The surface covered by the binder was a helical, largely hydrophobic patch, with lysines among its aromatic and aliphatic side chains, on a STAS domain-containing protein from Flavobacteriaceae. The binder was a 68-residue minibinder. All structures and outcomes here were computed, so they are plausible predictions that no measurement has confirmed.

Target sequence: MTSEIRIDDFRFKVEDNIIYCEVSNSYDSNQTEAAVEKIFSKVIASLSGGKYMPIIINIENVGFFKAIKIFKFLVNNSILNSLVLSKTFLVDSYLLKGVLTVYSFMYNPIIPDRVFKTLRMAIRHCDKNNIIFNGLS

Starting binder sequence: PITESERRSFEAMKKFAEKLKKKASPEEKKELEEIIEEFDIYLKNGASYPKLKETAQKFINIIDKLEN

Backbone model:
């Protein structure tokens, strides 16, 4: 049975020890960082069941500047970083991939968040994390 | 050497910079023209990833201004 939680413009589920978050195209970029942080921390704590999992944040349906804004809220969030094994962002354009990759290195050059254009590559990255840190294969 | 994905990302950033030029202030237009020229040189002749990244950071700074 797959656990799924929907709050505001965010849809969360867990599958194969990966947390998936889909951000709706109706995402309200006027939400505060604190409000977004509260949603993510509450839902992840509920879904993880105490397990330490990577998260894939799907912003493929979010407009360019809104995607940058939500990325900036999450990229170096200490509470979220304490709850997940790694953060990966899924985008639908090479423009966003390039822009967000540069932002990621600017904000966290030691452990930058990863940005991928395809779900398969994002999952592959998360699977490697699970193998290395959780012993899952 | 840069990956195909990185190359496509820098090409997309260059194309977007060209679009932004049309609505930029005179000062921003000058900055964007410099950024586009740098991307052209690097993408055409080959360049180290650090140089491409440095140019992309200049571009990101302009995007930050537009966000406000």
């Amino acid at each position: 049975m797959t656990s799924e939680i929907r709050i505001d413009d965010f849809r969360f589920k867990v599958e194969d020890n990966i947390i998936y978050c889909e951000v709706s195209n109706s995402y309200d970029s006027n939400q505060t960082e604190a409000a977004v942080e509260k949603i993510f921390s509450k839902v992840i704590a509920s879904l993880s069941g105490g397990k330490y999992m990577p998260i894939i944040i799907n912003i493929e349906n979010v407009g360019f500047f809104k995607a940058i804004k939500i990325f900036k809220f999450l990229v170096n969030n200490s509470i979220l970083n304490s709850l997940v094994l790694s953060k990966t962002f899924l985008v639908d354009s090479y423009l966003l991939k390039g822009v967000l990759t540069v932002y990621s290195f600017m904000y966290n050059p030691i452990i930058p968040d990863r940005v991928f254009k395809t779900l398969r590559m994002a999952i592959r990255h998360c699977d490697k994390n699970n193998i290395i840190f959780n012993g899952l294969s | 050497p840069i990956t195909e994905s990185e190359r496509r990302s820098f090409e997309a950033m260059k194309k977007f910079a060209e679009k932004l030029k049309k609505k930029a202030s005179p000062e921003e237009k000058k900055e964007l023209e410099e950024i586009i020229e740098e991307f052209d040189i690097y993408l055409k002749n080959g360049a180290s990833y650090p140089k491409l990244k440095e140019t992309a950071q200049k571009f990101i700074n302009i995007i930050d201004k537009l966000e406000n």

At the outset, binder helix 1 lay against target Tyr94, Leu95 and their neighbours, while helix 3 covered target Val102, Tyr103 and Met106 and formed salt bridges with Lys72. Each candidate was made from the best design so far, the incumbent, and compared with it.

R8Y was evaluated for its effect on binding, and the prediction was strongly unfavorable. Binder Arg8, in helix 1, had hydrogen-bonded to target Tyr94 and rested against it. With tyrosine there, the binder could not be placed reliably, perhaps because a rigid ring could not follow the path of a flexible side chain.

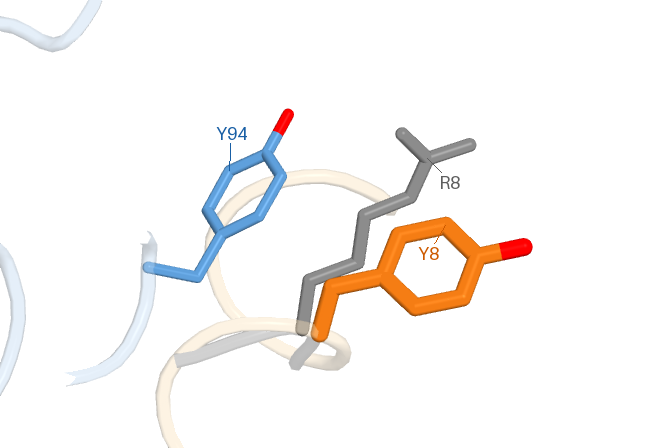
R8Y laid onto the earlier pose beside target Tyr94, with the old side chain gray, the new one orange and the target blue. Each close-up shows one of several predicted models, with close polar atoms joined by dashes; the text counts only contacts that most of the models share.

Checked in silico, R8K with A12S looked like a wash, and the incumbent stayed. Binder Lys8 still leaned on target Tyr94 but lacked the hydrogen bond, while Ser12 touched target Tyr94 and Leu95 as alanine had. Binder Leu66 also picked up target Phe65. The arginine's hydrogen bond seemed dispensable in this combination.

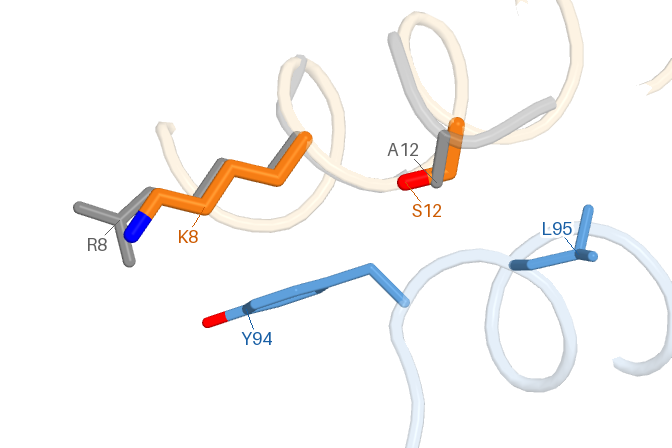
R8K and A12S with target Tyr94 and Leu95.

In this model, A12S alone appeared to leave the binder no better or worse at binding. Serine kept alanine's contacts with target Tyr94 and Leu95, suggesting room for a small hydroxyl but no reward for it. The substitution was not kept.

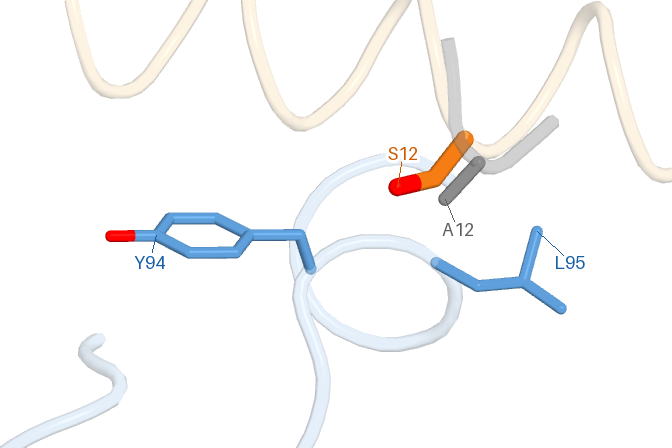
A12S with target Tyr94 and Leu95.

As for the S9N candidate, it was predicted to bind far worse. Binder Ser9, in helix 1, had hydrogen-bonded to the backbone of target Tyr94, and asparagine yielded no dependable pose. So close to the target's main chain, a larger side chain may not have fitted.

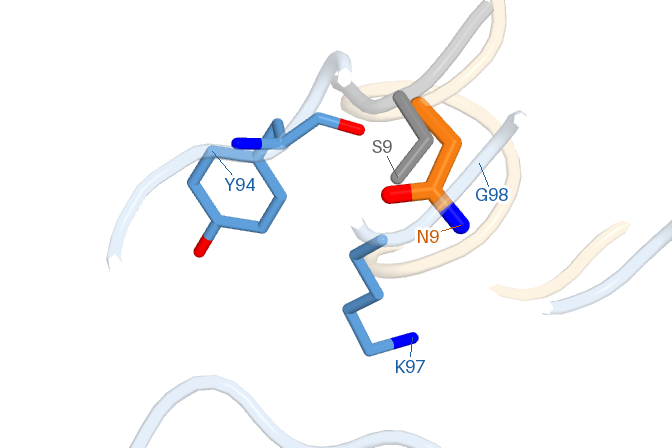
S9N with target Tyr94, Lys97 and Gly98.

Our calculations indicated that E67I favored complex formation, and it became the incumbent. Near the end of helix 3, binder Glu67 had formed a salt bridge with target Lys72. Isoleucine instead settled against target Phe65 and Lys69, where a ring and a lysine's hydrocarbon stem probably suited a nonpolar partner. The binder also shifted: Arg8, Ser9 and Ala12 gave up contacts with target Tyr94, Ser9 moved onto target Gly98 and Thr101, and Phe10 reached target Val102.

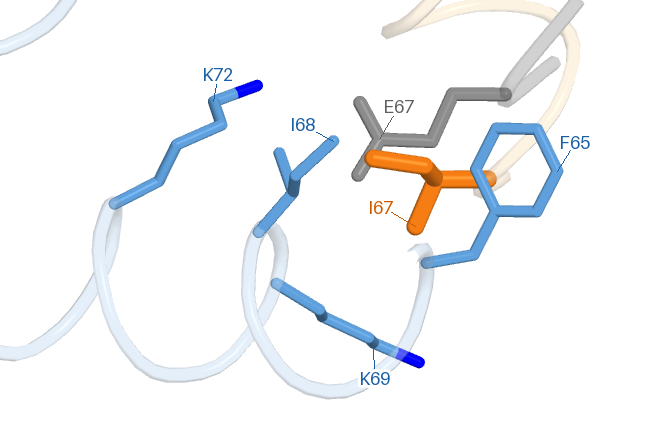
E67I with target Phe65, Ile68, Lys69 and Lys72.

K15R and L20D were evaluated together, and the computed effect on binding was strongly unfavorable. In helix 1, binder Lys15 had only grazed target Leu95, whereas Leu20 had rested on target Phe65. No trustworthy complex emerged. Putting a carboxylate beside that ring was a plausible cause, although neither substitution was tried alone.

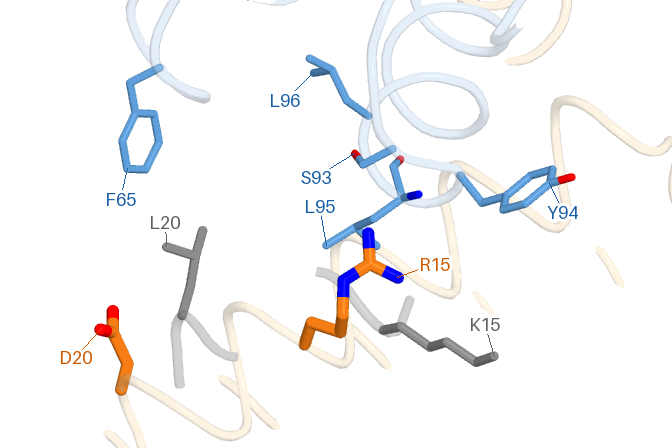
K15R and L20D laid onto the earlier pose, with target Phe65, Tyr94 and Leu95.

In silico, F16V looked like a major downgrade. Binder Phe16 had extended from helix 1 into a hydrophobic cluster of target Phe64, Phe65, Leu95 and Val99, and the candidate had no convincing pose. Valine is short and branches next to the backbone, so it may have both failed to reach the cluster and weakened the helix.

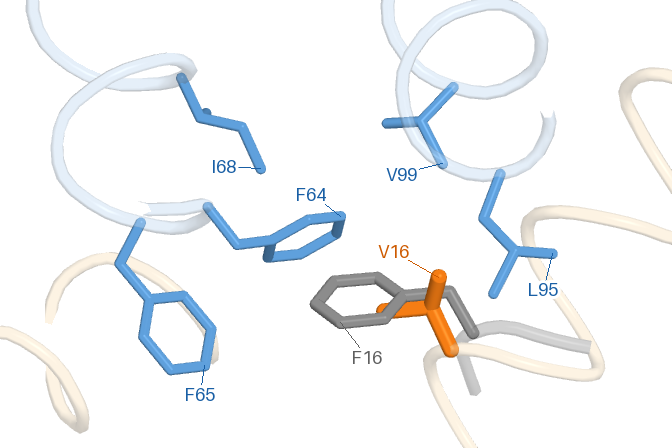
F16V with target Phe64, Phe65, Leu95 and Val99.

In this model, I60Y appeared to leave the binder much worse at binding. Binder Ile60, in helix 3, had contacted target Tyr103 and Met106, and tyrosine retained only Tyr103. Helix 1 slid back toward target Tyr94, losing contacts with Gly98, Thr101 and Val102. The ring may have been too bulky for the space isoleucine occupied.

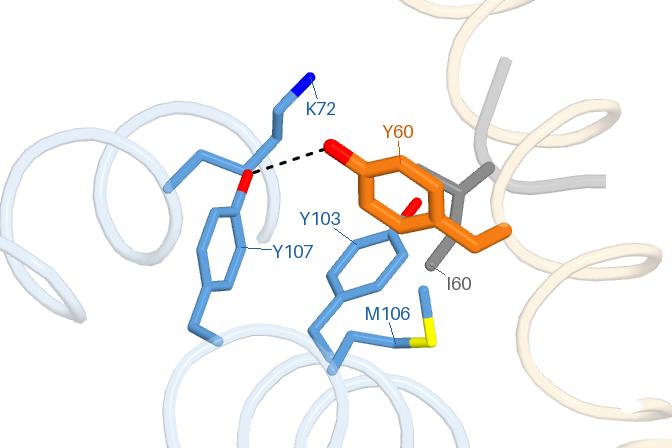
I60Y with target Lys72, Tyr103, Met106 and Tyr107.

For the candidate carrying F10V and A12F, the prediction was much poorer binding. Binder Phe10 had lain on target Val102, but valine found no lasting partner. Binder position 12 went from touching target Leu95 and Gly98 to Gly98 and Thr101, and the pose moved, taking Ser9 off those same residues. New helix 3 contacts with target Val102 and Phe105 evidently did not compensate. Either substitution could have been responsible.

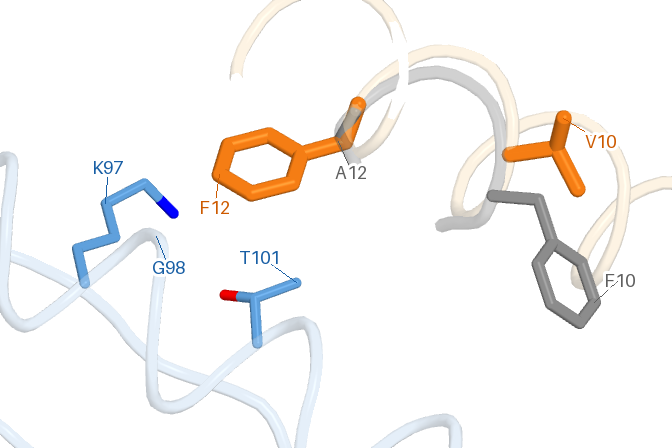
F10V and A12F, with the old binder laid onto the new pose, near target Lys97, Gly98 and Thr101.

Our calculations indicated that S9N with D64Y strongly disfavored complex formation. Binder Ser9 had sat against target Gly98 and Thr101, and Asp64, in helix 3, had paired with target Lys72. The candidate's placement was uncertain. Tyrosine could not supply that salt bridge, but S9N had already fared badly alone, so the cost of D64Y remained unknown.

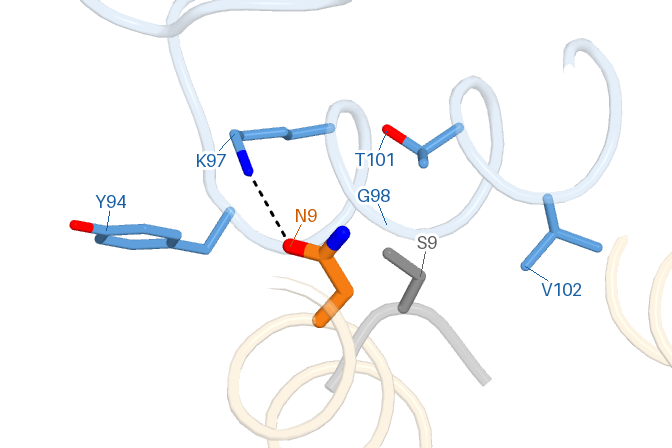
S9N with target Tyr94, Gly98, Thr101 and Val102.

S9R and F16M were assessed as a pair, and the predicted effect on binding was again strongly unfavorable. No reliable pose was found to replace the one with binder Ser9 on target Gly98 and Thr101 and Phe16 in the hydrophobic cluster. Arginine may have crowded a tight spot, and methionine could not be judged separately.

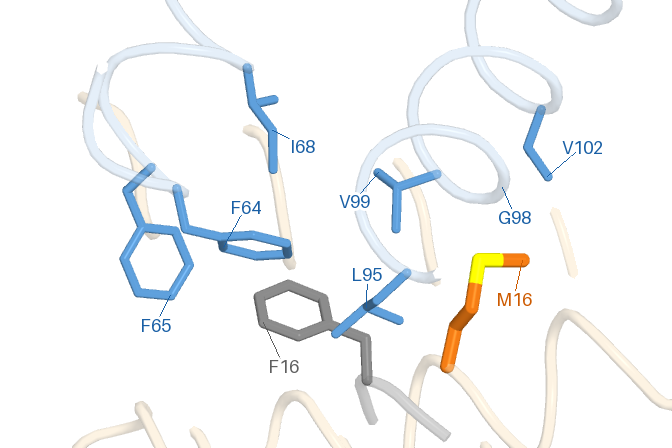
F16M with target Phe64, Phe65, Leu95 and Val99.

Checked in silico, I63Q looked like a severe downgrade. Binder Ile63, in helix 3, had nestled against target Ile68 and Tyr103, and glutamine left the complex poorly defined. Burying a polar amide on this mostly nonpolar surface was probably costly.

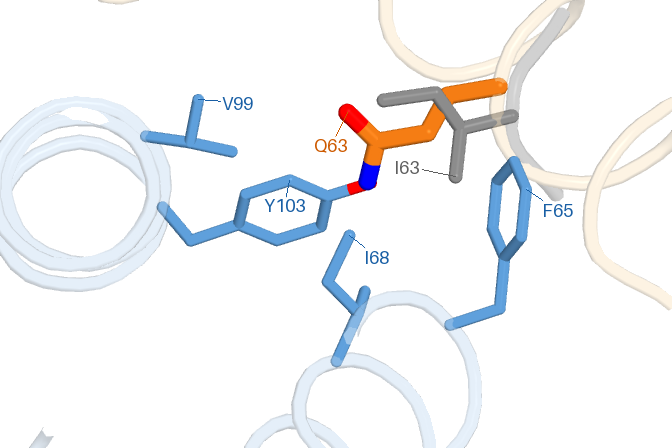
I63Q laid onto the earlier pose, with target Phe65, Ile68, Val99 and Tyr103.

In this model, F16L with Y49F appeared to make the binder better at binding, and both were carried forward alongside E67I. Binder Leu16 kept only target Leu95 from the cluster that phenylalanine had touched, and Phe49, in helix 3, lost tyrosine's steady contact with target Phe105. Binder Ser5 regained a hydrogen bond to target Lys97, and Arg8 and Ser9 returned to target Tyr94, at the expense of Ser9 and Phe10 contacts further along that target helix. These changes did not readily explain the gain, and neither substitution could be credited alone.

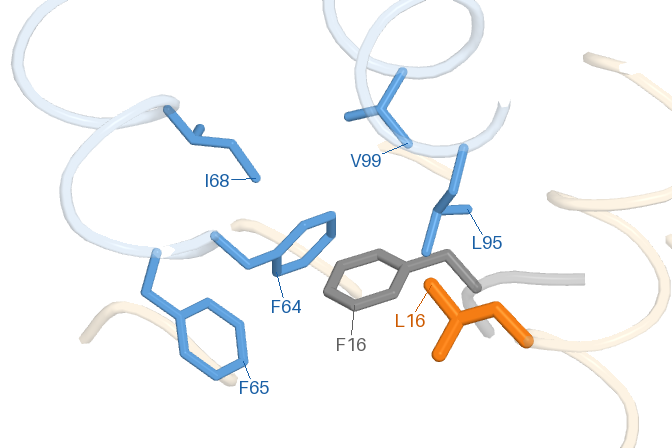
F16L with target Phe64, Phe65, Leu95 and Val99.

As for the L66K candidate, it was expected to bind worse. Binder Leu66, late in helix 3, had covered target Phe65, whereas lysine made no persistent contact. Losing that nonpolar cover was the likely reason.

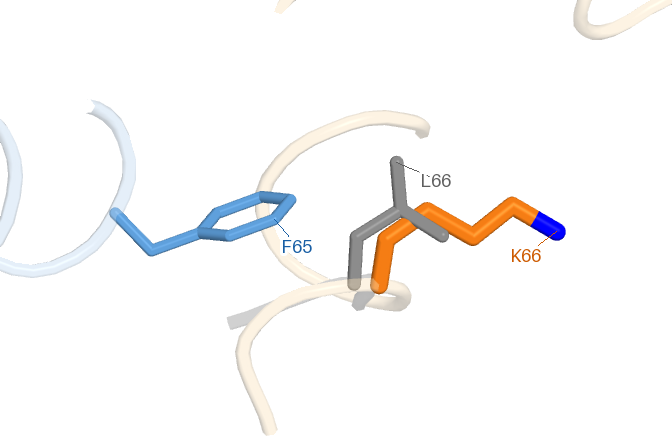
L66K with target Phe65.

Our calculations indicated that R8E disfavored complex formation. Binder Arg8 had lain along target Tyr94, but glutamate held on to nothing. The pose shifted, exchanging the hydrogen bonds of binder Ser5 and Ser9 for packing against target Gly98, Thr101 and Val102. Taken with the tyrosine and lysine candidates, this suggested that a long, flexible, positive side chain suited the position beside Tyr94.

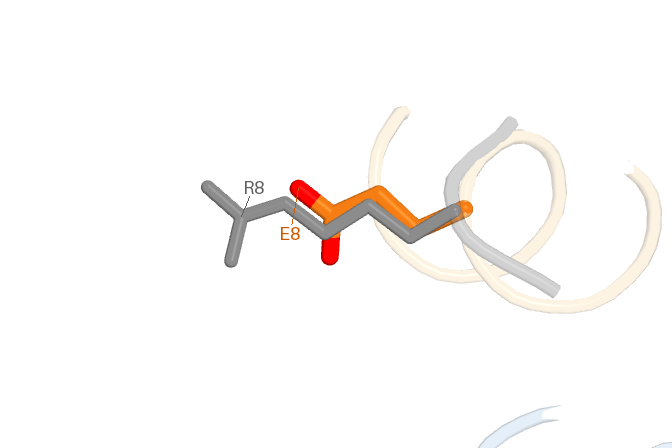
R8E, with the old binder laid onto the new pose and no target residue near enough to draw.

S5E was evaluated for its effect on binding, and the prediction was neutral. Early in helix 1, binder Ser5 had hydrogen-bonded to target Lys97. Glutamate formed a salt bridge with it and touched both Lys97 and Tyr94, while helix 3 contacts rearranged a little. A charge pair at the rim may have gained little over contact with water. The incumbent was unchanged.

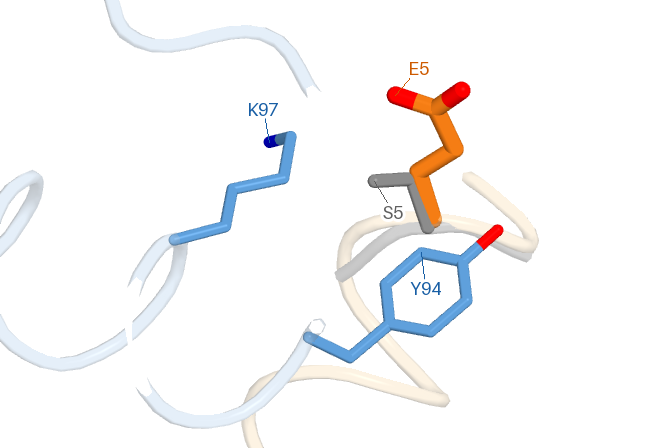
S5E with target Tyr94 and Lys97.

In silico, I60Q looked like a large step down. Binder Ile60 had touched target Val102, Tyr103 and Met106, and glutamine lost Val102. Binder Asp64 also came away from target Tyr103, and Ile67 from target Lys69. As with I60Y, the result pointed to a site that preferred a compact, wholly nonpolar side chain.

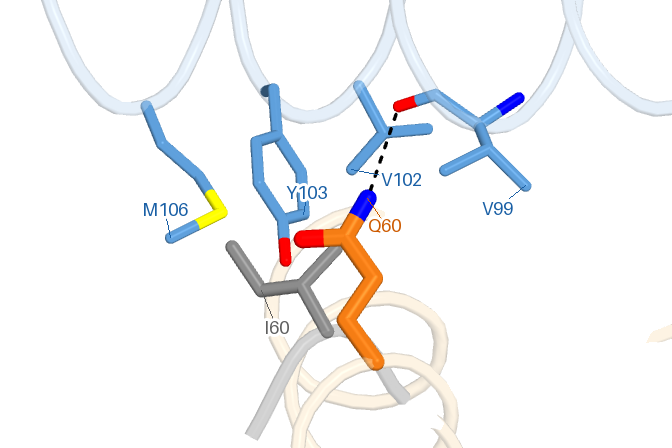
I60Q with target Val99, Val102, Tyr103 and Met106.

In this model, S9A with A12S appeared to improve binding, and the pair was kept. Binder Ala9 gave up serine's hydrogen bond to the backbone of target Tyr94 and sat against Gly98 and Thr101, while position 12 moved from target Leu95 to Gly98. In the shifted pose, binder Glu6 and Phe10 reached target Phe105, Phe10 also met Val102, and Ser5 and Arg8 released target Lys97 and Tyr94. A12S had been neutral earlier, hinting that alanine mattered more, but that comparison involved a different incumbent.

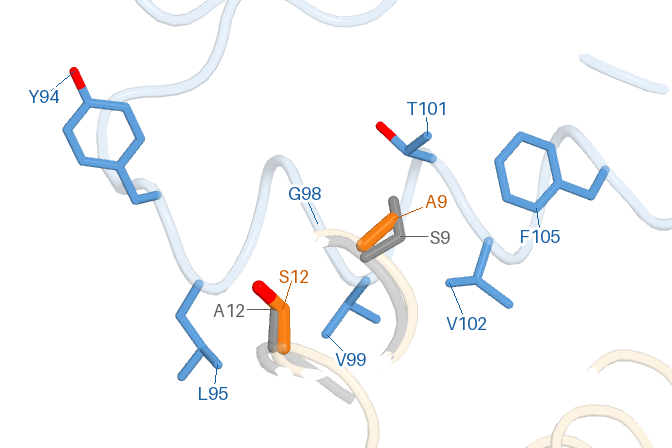
S9A and A12S, with the old binder laid onto the new pose, near target Tyr94, Leu95, Gly98 and Thr101.

That candidate was the best overall. It carried S9A, A12S, F16L, Y49F and E67I, had a confidently modelled interface, and was predicted to bind far better than the starting design.

Final binder sequence: PITESERRAFESMKKLAEKLKKKASPEEKKELEEIIEEFDIYLKNGASFPKLKETAQKFINIIDKLIN

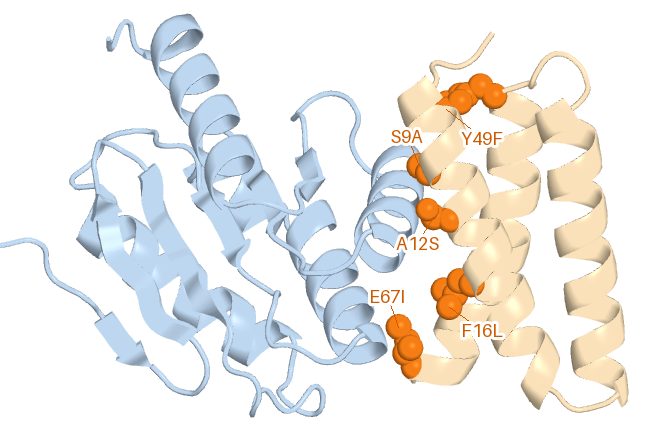
The whole final complex, with the target pale blue, the binder pale orange and side chains that differ from the start as orange spheres.

On helix 3, the predictions favored aliphatic side chains against this target: binder Ile60 on target Tyr103, Ile63 on target Ile68 and Tyr103, and Ile67 on target Phe65 and Lys69. Leucine was also preferred to lysine at binder position 66. Binder Asp64 retained a salt bridge to target Lys72, and Phe49 ended up against target Phe105, although neither contribution was isolated.

On helix 1, the predictions favored small residues at binder positions 9 and 12, where the helix passed close to target Gly98. Larger hydrophobic residues lay around them, with Phe10 on target Val102 and Phe105, Met13 on target Val102 and Tyr103, and Leu16 on target Phe64 and Val99.

The predictions argued against glutamine at binder positions 60 and 63, tyrosine at 60, valine at 16, asparagine at 9, and tyrosine or glutamate at 8. Paired substitutions also cast doubt on aspartate at 20, valine at 10 and phenylalanine at 12. Overall, they favored a close nonpolar fit over additional salt bridges or hydrogen bonds at the rim.